# Designing a nanobody against S-adenosylmethionine decarboxylase proenzyme

The target is bacterial S-adenosylmethionine decarboxylase proenzyme.

Target sequence: MKALGRQLVVELWGCERNLNEPEEIRRALQEAVDRANATGLDIQVHTFNPHGVSGVAVIAESHISLHTWPELEYVALDVFTCGDKAIPEAAVEVFRELFRPQRVEVLEIKRGIQL

Starting nanobody, numbered sequentially along the chain: EVQLVESGGGLVQPGGSLRLSCAASGFTSDDTSAYWVRQAPGKGLEWVATINDDGDNTYYVDSVKGRFTISRDNAKKSLYLQMNSLRAEDTAVYYCARYDYDDDSDGYIRPYQYYRGQGTLVTVSS

Computed backbone of the complex, before any changes:
């Protein structure tokens, strides 16, 4: 069954580091775009009080986005890619390296299924 | 039972070569993107190489480009890492990794699990 894109919805629990480090998260978003074989268009990172980071990378046909809860040691991550050459799993691995979670759960959603 | 089993590690002199193998068994899906990662003594995990499901796209960390080649044989459920021109900084435990689906339903929303083997030690030393 052919789909237009693959979206990995990712839960990172028990994260050890970098959840409140906007510059590290911005660099990781660029690295994730590169390793997923995607074309990056823009990266935006926003910090919150007293802590927490939201980040998004807009890529040619999709996006990578995340939100961190340092107080819960938790990150919500979305990796949505289109096209046969993209490797969204590689983007997930960038964040596994950055945050060092104790537990990762991934749900794959196939988007744009043509019946 | 899902298993990833690495082999082919050992002691080798600088400039030498090794070929690592990873045998996969018990997986629900036939083929997904696969990876080699490594952990040097006292360091964190470092991504080394990625190969897509069909094997026609490969990616490498800059420090190994031109020296290492990732490949796969989907008929044999095997992943390989050819390591040439080895250097002391390549000393690490090497792991293969991939994802698989939790079941073989044809659903459009499915759990997608990460698996990593136990690793094989590569030591590059005079």
């Amino acid at each position: 069954m052919k789909a237009l894109g693959r979206q990995l919805v990712v839960e990172l629990w028990g994260c050890e580091r970098n959840l409140n480090e906007p510059e590290e998260i911005r660099r990781a978003l660029q690295e994730a775009v590169d390793r997923a074989n995607a074309t990056g268009l823009d990266i935006q990172v926003h910090t919150f009080n007293p802590h927490g980071v939201s980040g998004v990378a807009v890529i040619a046909e999709s996006h990578i986005s995340l939100h961190t809860w340092p107080e819960l040691e938790y990150v919500a991550l979305d990796v949505f890619t289109c096209g046969d050459k993209a490797i969204p799993e590689a983007a997930v691995e960038v964040f596994r390296e950055l945050f060092r979670p104790q537990r990762v759960e991934v749900l794959e959603i196939k988007r744009g299924i043509q019946l | 039972e899902v298993q990833l089993v690495e082999s082919g590690g050992g002691l080798v002199q600088p400039g030498g070569s090794l070929r690592l193998s990873c045998a996969a068994s018990g997986f629900t899906s036939d083929d997904t993107s696969a990876y080699w990662v490594r952990q040097a003594p006292g360091k964190g995990l470092e991504w080394v190489a990625t190969i897509n499901d069909d094997g026609d796209n490969t990616y490498y960390v800059d420090s190994v480009k031109g020296r290492f080649t990732i490949s796969r044989d989907n008929a044999k459920k095997s992943l390989y890492l050819q390591m040439n021109s080895l250097r002391a900084e390549d000393t690490a435990v090497y792991y293969c990794a991939r994802y698989d689906y939790d079941d073989d339903s044809d659903g459009y929303i499915r759990p997608y699990q990460y698996y990593r083997g136990q690793g094989t030690l590569v030591t590059v030393s005079s």

All structures and binding effects here are computed predictions, not experimental measurements.

## Trial 1: Y to D at position 108

Can you say whether the binder is predicted to attach better after this CDR3 replacement?

Result: No, it is predicted to attach far less well. Binder Y108 rests against target M1 and I113, and its backbone hydrogen-bonds to that of target K110. With D, no reliable binding arrangement emerges, perhaps because the short side chain cannot cover this nonpolar patch. The starting design remains the running best.

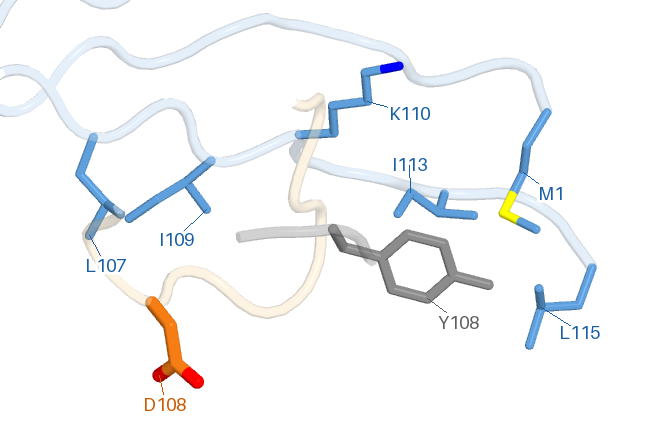
Y (gray) to D (orange) at position 108, overlaid on the earlier pose, with target M1, K110 and I113 in blue. These views use one predicted model apiece and draw its polar contacts as dashes; a bond that most other predictions lack is treated as absent in the text.

## Trial 2: Y to G at position 101

Does this CDR3 replacement reduce predicted binding?

Result: No, predicted binding holds. Binder Y101 touches and hydrogen-bonds to target E108, whereas G makes no lasting contact. Gains elsewhere, including binder Y99 against target V106, may offset the losses. The replacement is not kept.

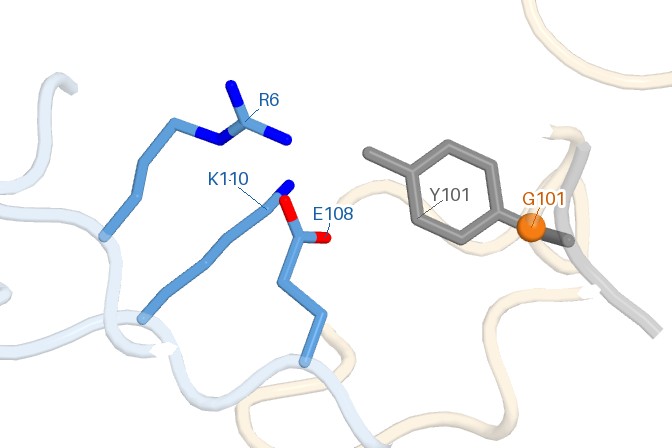
Y to G at position 101, with target R6, E108 and K110.

## Trial 3: Y to N at position 108

Is this variant expected to be a poorer binder than the running best?

Result: Yes, a far poorer predicted binder. It cannot be placed reliably on the target. N is neutral yet fares like D, suggesting that lost contact around target I113 matters more than charge. Y stays.

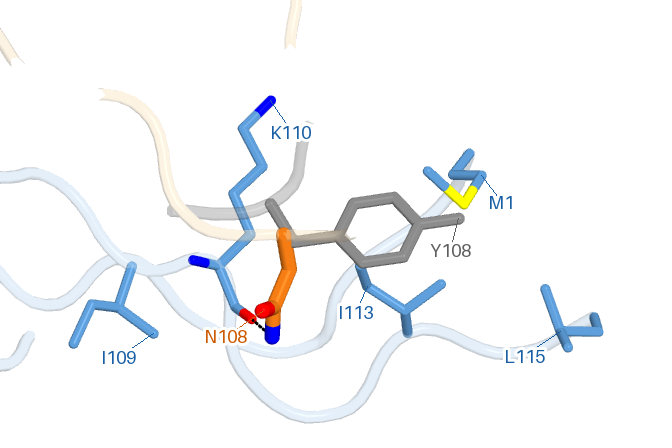
Y to N at position 108, with target M1, K110 and I113.

## Trial 4: S to P at position 33

Does this CDR1 replacement give the target a stronger predicted partner?

Result: Yes, a stronger one, as modelled. Binder S33 only grazes target I87 and E89, while P settles against them, and binder Y35 gains contact with target E93. The nonpolar ring probably fills space that S leaves open. This becomes the running best.

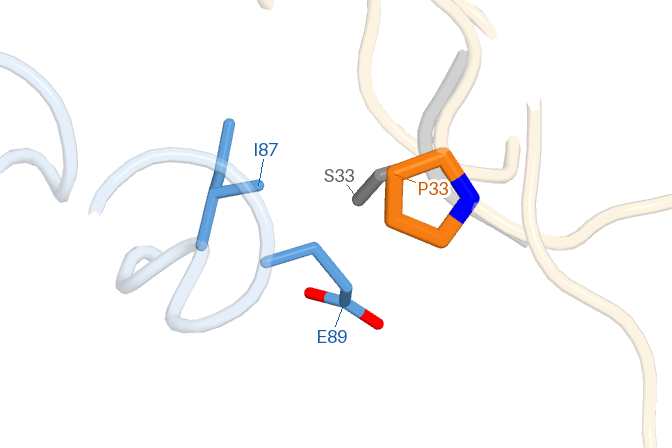
S to P at position 33, with target I87 and E89.

## Trial 5: Y to I at position 108

Is this variant predicted to bind worse than the running best?

Result: Yes, predicted binding is far worse. Binder Y108 meets target I113 and the backbone of target K110, but I yields no dependable complex. Nonpolar character alone seems insufficient, and this branched side chain may lack reach. It is dropped.

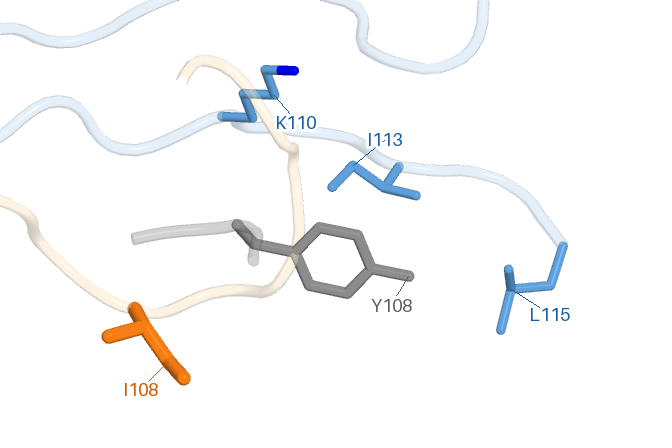
Y to I at position 108, overlaid on the earlier pose, with target K110, I113 and L115.

## Trial 6: Y to I at position 112

After this CDR3 replacement, is the binder expected to attach better?

Result: No, it is expected to attach less well. I retains the backbone bond to target V106 and still touches V106 and E108. It loses hydrogen bonds to target R6 and E89, along with packing against L8 and E89. That lost packing may be the main cost, as I branches close to the backbone. The running best is unchanged.

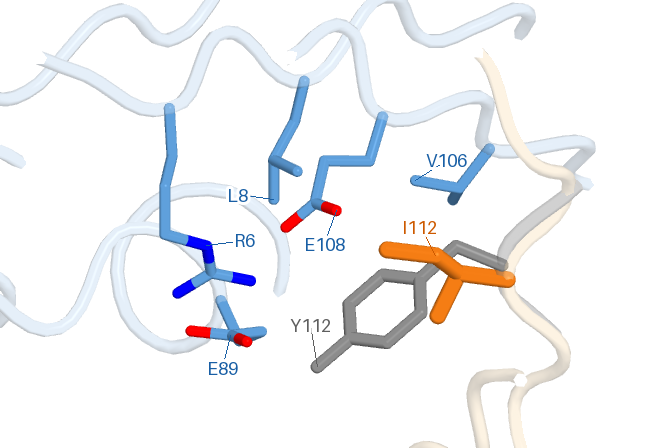
Y to I at position 112, with target R6, L8, E89, V106 and E108.

## Trial 7: Y to W at position 101 and P to A at position 111

Do these CDR3 replacements reduce predicted binding?

Result: Yes, predicted binding falls sharply. Beforehand, binder Y101 hydrogen-bonds to target E108 and binder P111 lies against target L107. Afterward, no convincing pose appears, so the contacts cannot show which replacement is responsible. Neither is kept.

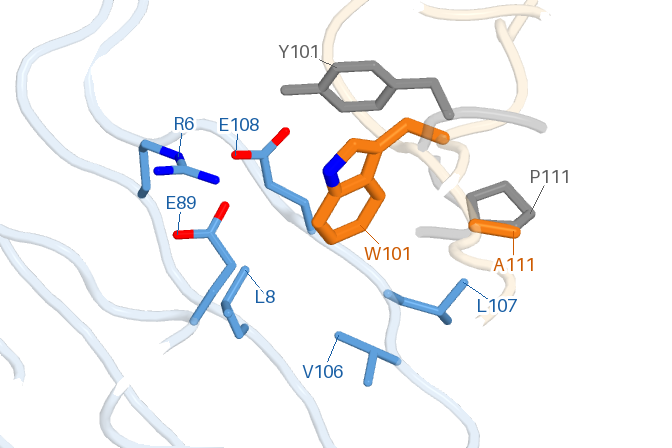
Y to W at position 101 and P to A at position 111, with target V106, L107 and E108.

## Trial 8: P to I at position 111 and Y to N at position 112

Is this variant a poorer predicted binder than the running best?

Result: Yes, it is computed to be far poorer. Its placement becomes uncertain, whereas binder P111 had met target L107 and binder Y112 had covered target L8 and V106. Small, polar N may suit that nonpolar surface badly, though the replacements cannot be judged separately. Both are discarded.

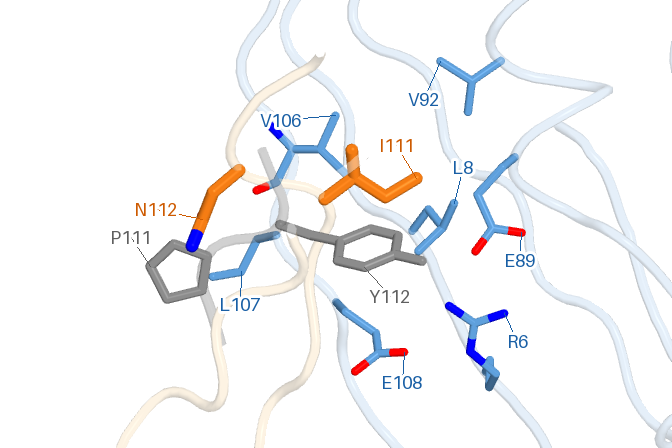
P to I at position 111 and Y to N at position 112, overlaid on the earlier pose, with target L8, E89, V106 and L107.

## Trial 9: N to V at position 57

Can you tell whether this CDR2 replacement gives the target a stronger predicted partner?

Result: Yes, the modelled partner is stronger. Binder N57 merely brushes target K85, while V nestles against target N37, K85 and I87. Binder D56 also gains contact with target K85. V plausibly suits the hydrocarbon parts of these side chains, and it joins the running best.

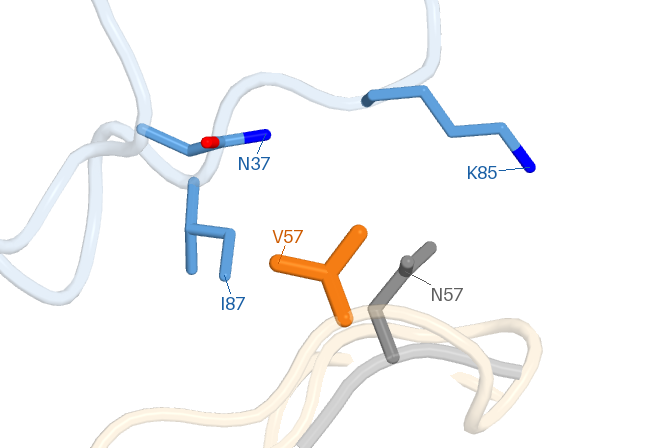
N to V at position 57, with target N37, K85 and I87.

## Trial 10: Y to T at position 35 and P to L at position 111

Is the binder predicted to attach better after these CDR1 and CDR3 replacements?

Result: Yes, it is predicted to attach better. Binder Y35 touches target E89, A90 and E93 and hydrogen-bonds to the backbone there, but T holds no steady contact. Binder position 111 trades packing against target L107 for a faint touch on V106. Binder Y59 gains a hydrogen bond to the backbone of target D34, yet the contacts do not readily explain the improvement. Both replacements are carried forward, with neither credited alone.

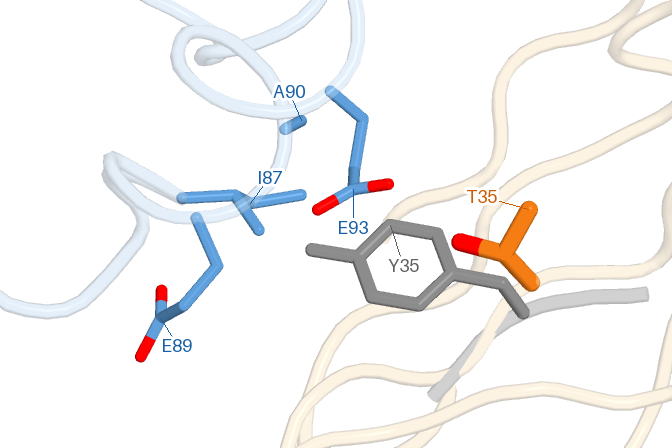
Y to T at position 35, with target I87, E89, A90 and E93.

## Trial 11: Y to L at position 59 and Y to I at position 99

Do these CDR2 and CDR3 replacements reduce predicted binding?

Result: Yes, computed binding drops greatly. Binder position 59 loses its hydrogen bonds to target D34 and N37, and position 99 loses those to target E93 and R96. The binder shifts, and its Y108 releases target K110 and I113. These polar sites may need hydrogen-bonding rings, although each replacement's share is unknown. Neither is kept.

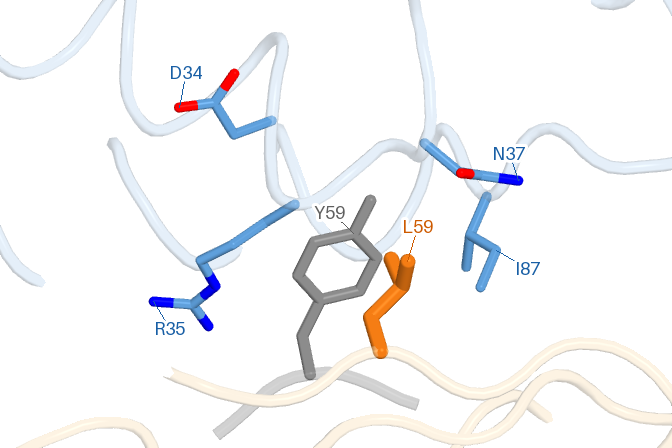
Y to L at position 59, with target D34, R35, N37 and I87.

## Trial 12: Y to L at position 112

Is this variant expected to be a poorer binder than the running best?

Result: No, it is a better predicted binder. L gives up hydrogen bonds to target R6, E89 and E108, but preserves the backbone bond to V106 and the packing against L8, E89 and V106. Binder Y101 now hydrogen-bonds to target E89, and binder G107 to target K110. L reaches surface that I missed in an earlier design, suggesting that shape matters more here than the hydroxyl group. This becomes the running best.

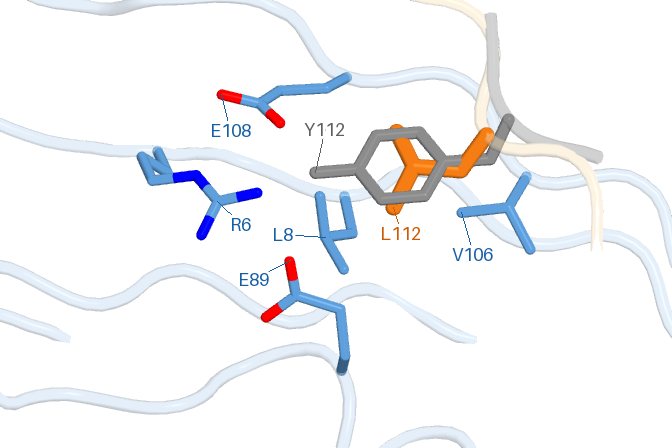
Y to L at position 112, with target R6, L8, E89, V106 and E108.

## Trial 13: Y to E at position 99 and Y to N at position 114

Do these CDR3 replacements give the target a stronger predicted partner?

Result: No, a much weaker one, as modelled. The original rings engage target E93 and R96. Binder E99 instead puts negative charge beside target E93, while binder N114 swaps packing for a hydrogen bond to that residue. Binder L112 also loses target L8 and E89. Repulsion and lost packing may each contribute, and the pair is dropped.

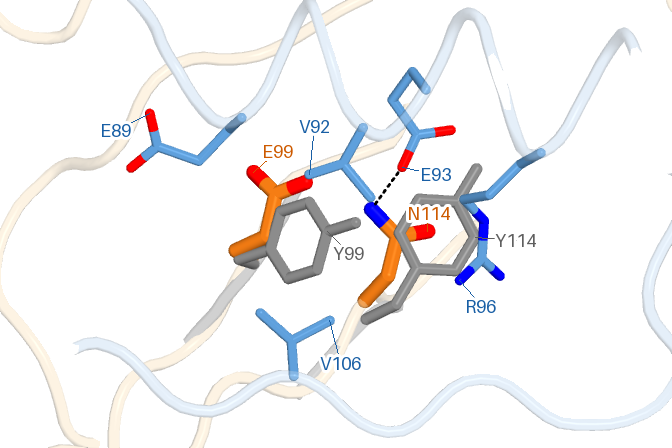
Y to E at position 99 and Y to N at position 114, with target E89, E93 and R96.

## Trial 14: Y to F at position 59 and Y to E at position 114

Is this variant predicted to bind worse than the running best?

Result: Yes, predicted binding is far worse. Binder F59 still touches target D34 and N37 but lacks the hydroxyl that bonded to them. Binder E114 forms a salt bridge with target R96, yet sits near the like charge of target E93. Either replacement could be responsible, and neither is kept.

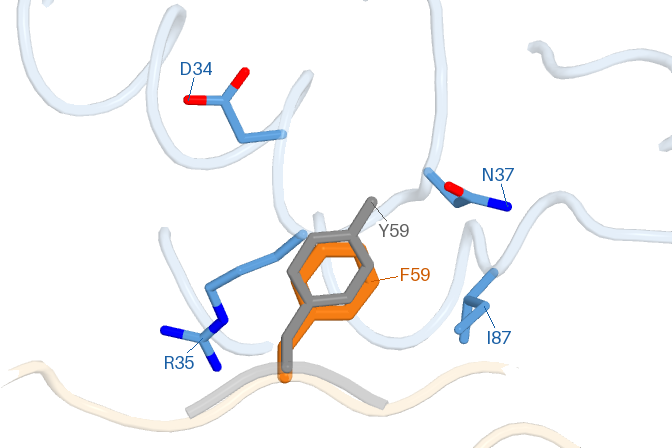
Y to F at position 59, with target D34, R35, N37 and I87.

## Trial 15: Y to R at position 108

Would you expect the binder to attach better after this replacement?

Result: No, it is predicted to attach about as before. R keeps the backbone bond to target K110 and contact with I113, though it misses target M1, and binder G107 loses its hydrogen bond. Compared with D, N and I, this suggests that length matters more than a ring. Y stays.

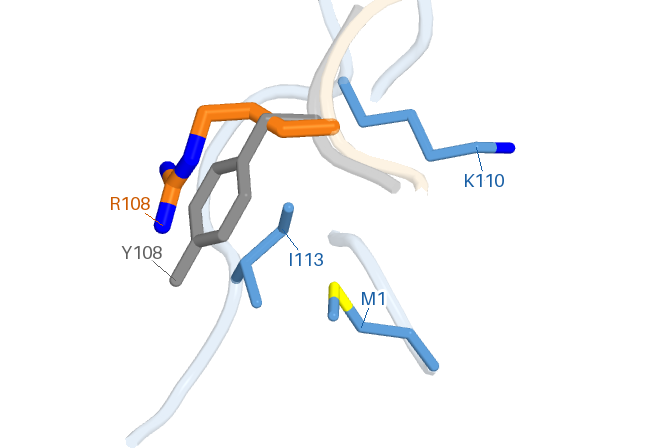
Y to R at position 108, with target M1, K110 and I113.

## The overall best design

The design from trial 12 is predicted to bind far better than the start. It carries S to P at position 33, Y to T at 35, N to V at 57, P to L at 111 and Y to L at 112.

Final sequence: EVQLVESGGGLVQPGGSLRLSCAASGFTSDDTPATWVRQAPGKGLEWVATINDDGDVTYYVDSVKGRFTISRDNAKKSLYLQMNSLRAEDTAVYYCARYDYDDDSDGYIRLLQYYRGQGTLVTVSS

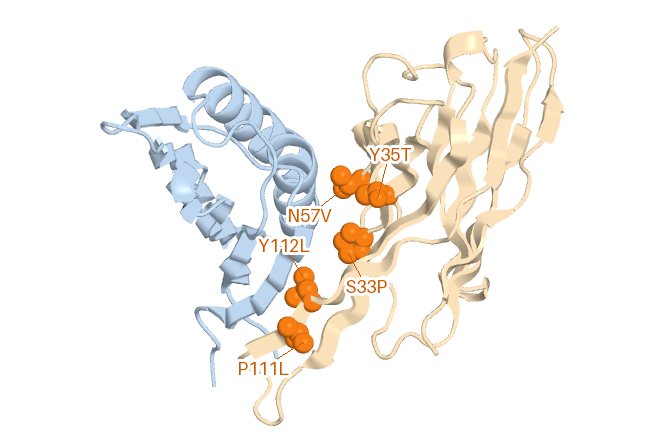
The final complex, with the target pale blue, the binder pale orange and side chains that differ from the start as orange spheres.

## What this target wants from a binder

The predictions favor a CDR3 whose backbone at positions 108, 110 and 112 pairs with target K110, E108 and V106. Binder position 108 suits a long side chain, Y or R, that reaches target I113, and position 112 suits L against target L8, E89 and V106. Around target I87, compact nonpolar residues are favored: P at binder position 33 and V at 57.

They also favor keeping Y at binder position 59, facing target D34 and N37, and at 99 and 114, facing target E93 and R96, although this evidence comes from paired replacements. The rings at binder positions 35 and 101 appear dispensable.

The predictions argue against D, N or I at binder position 108 and I at 112, and, more tentatively, against acidic side chains beside target E93.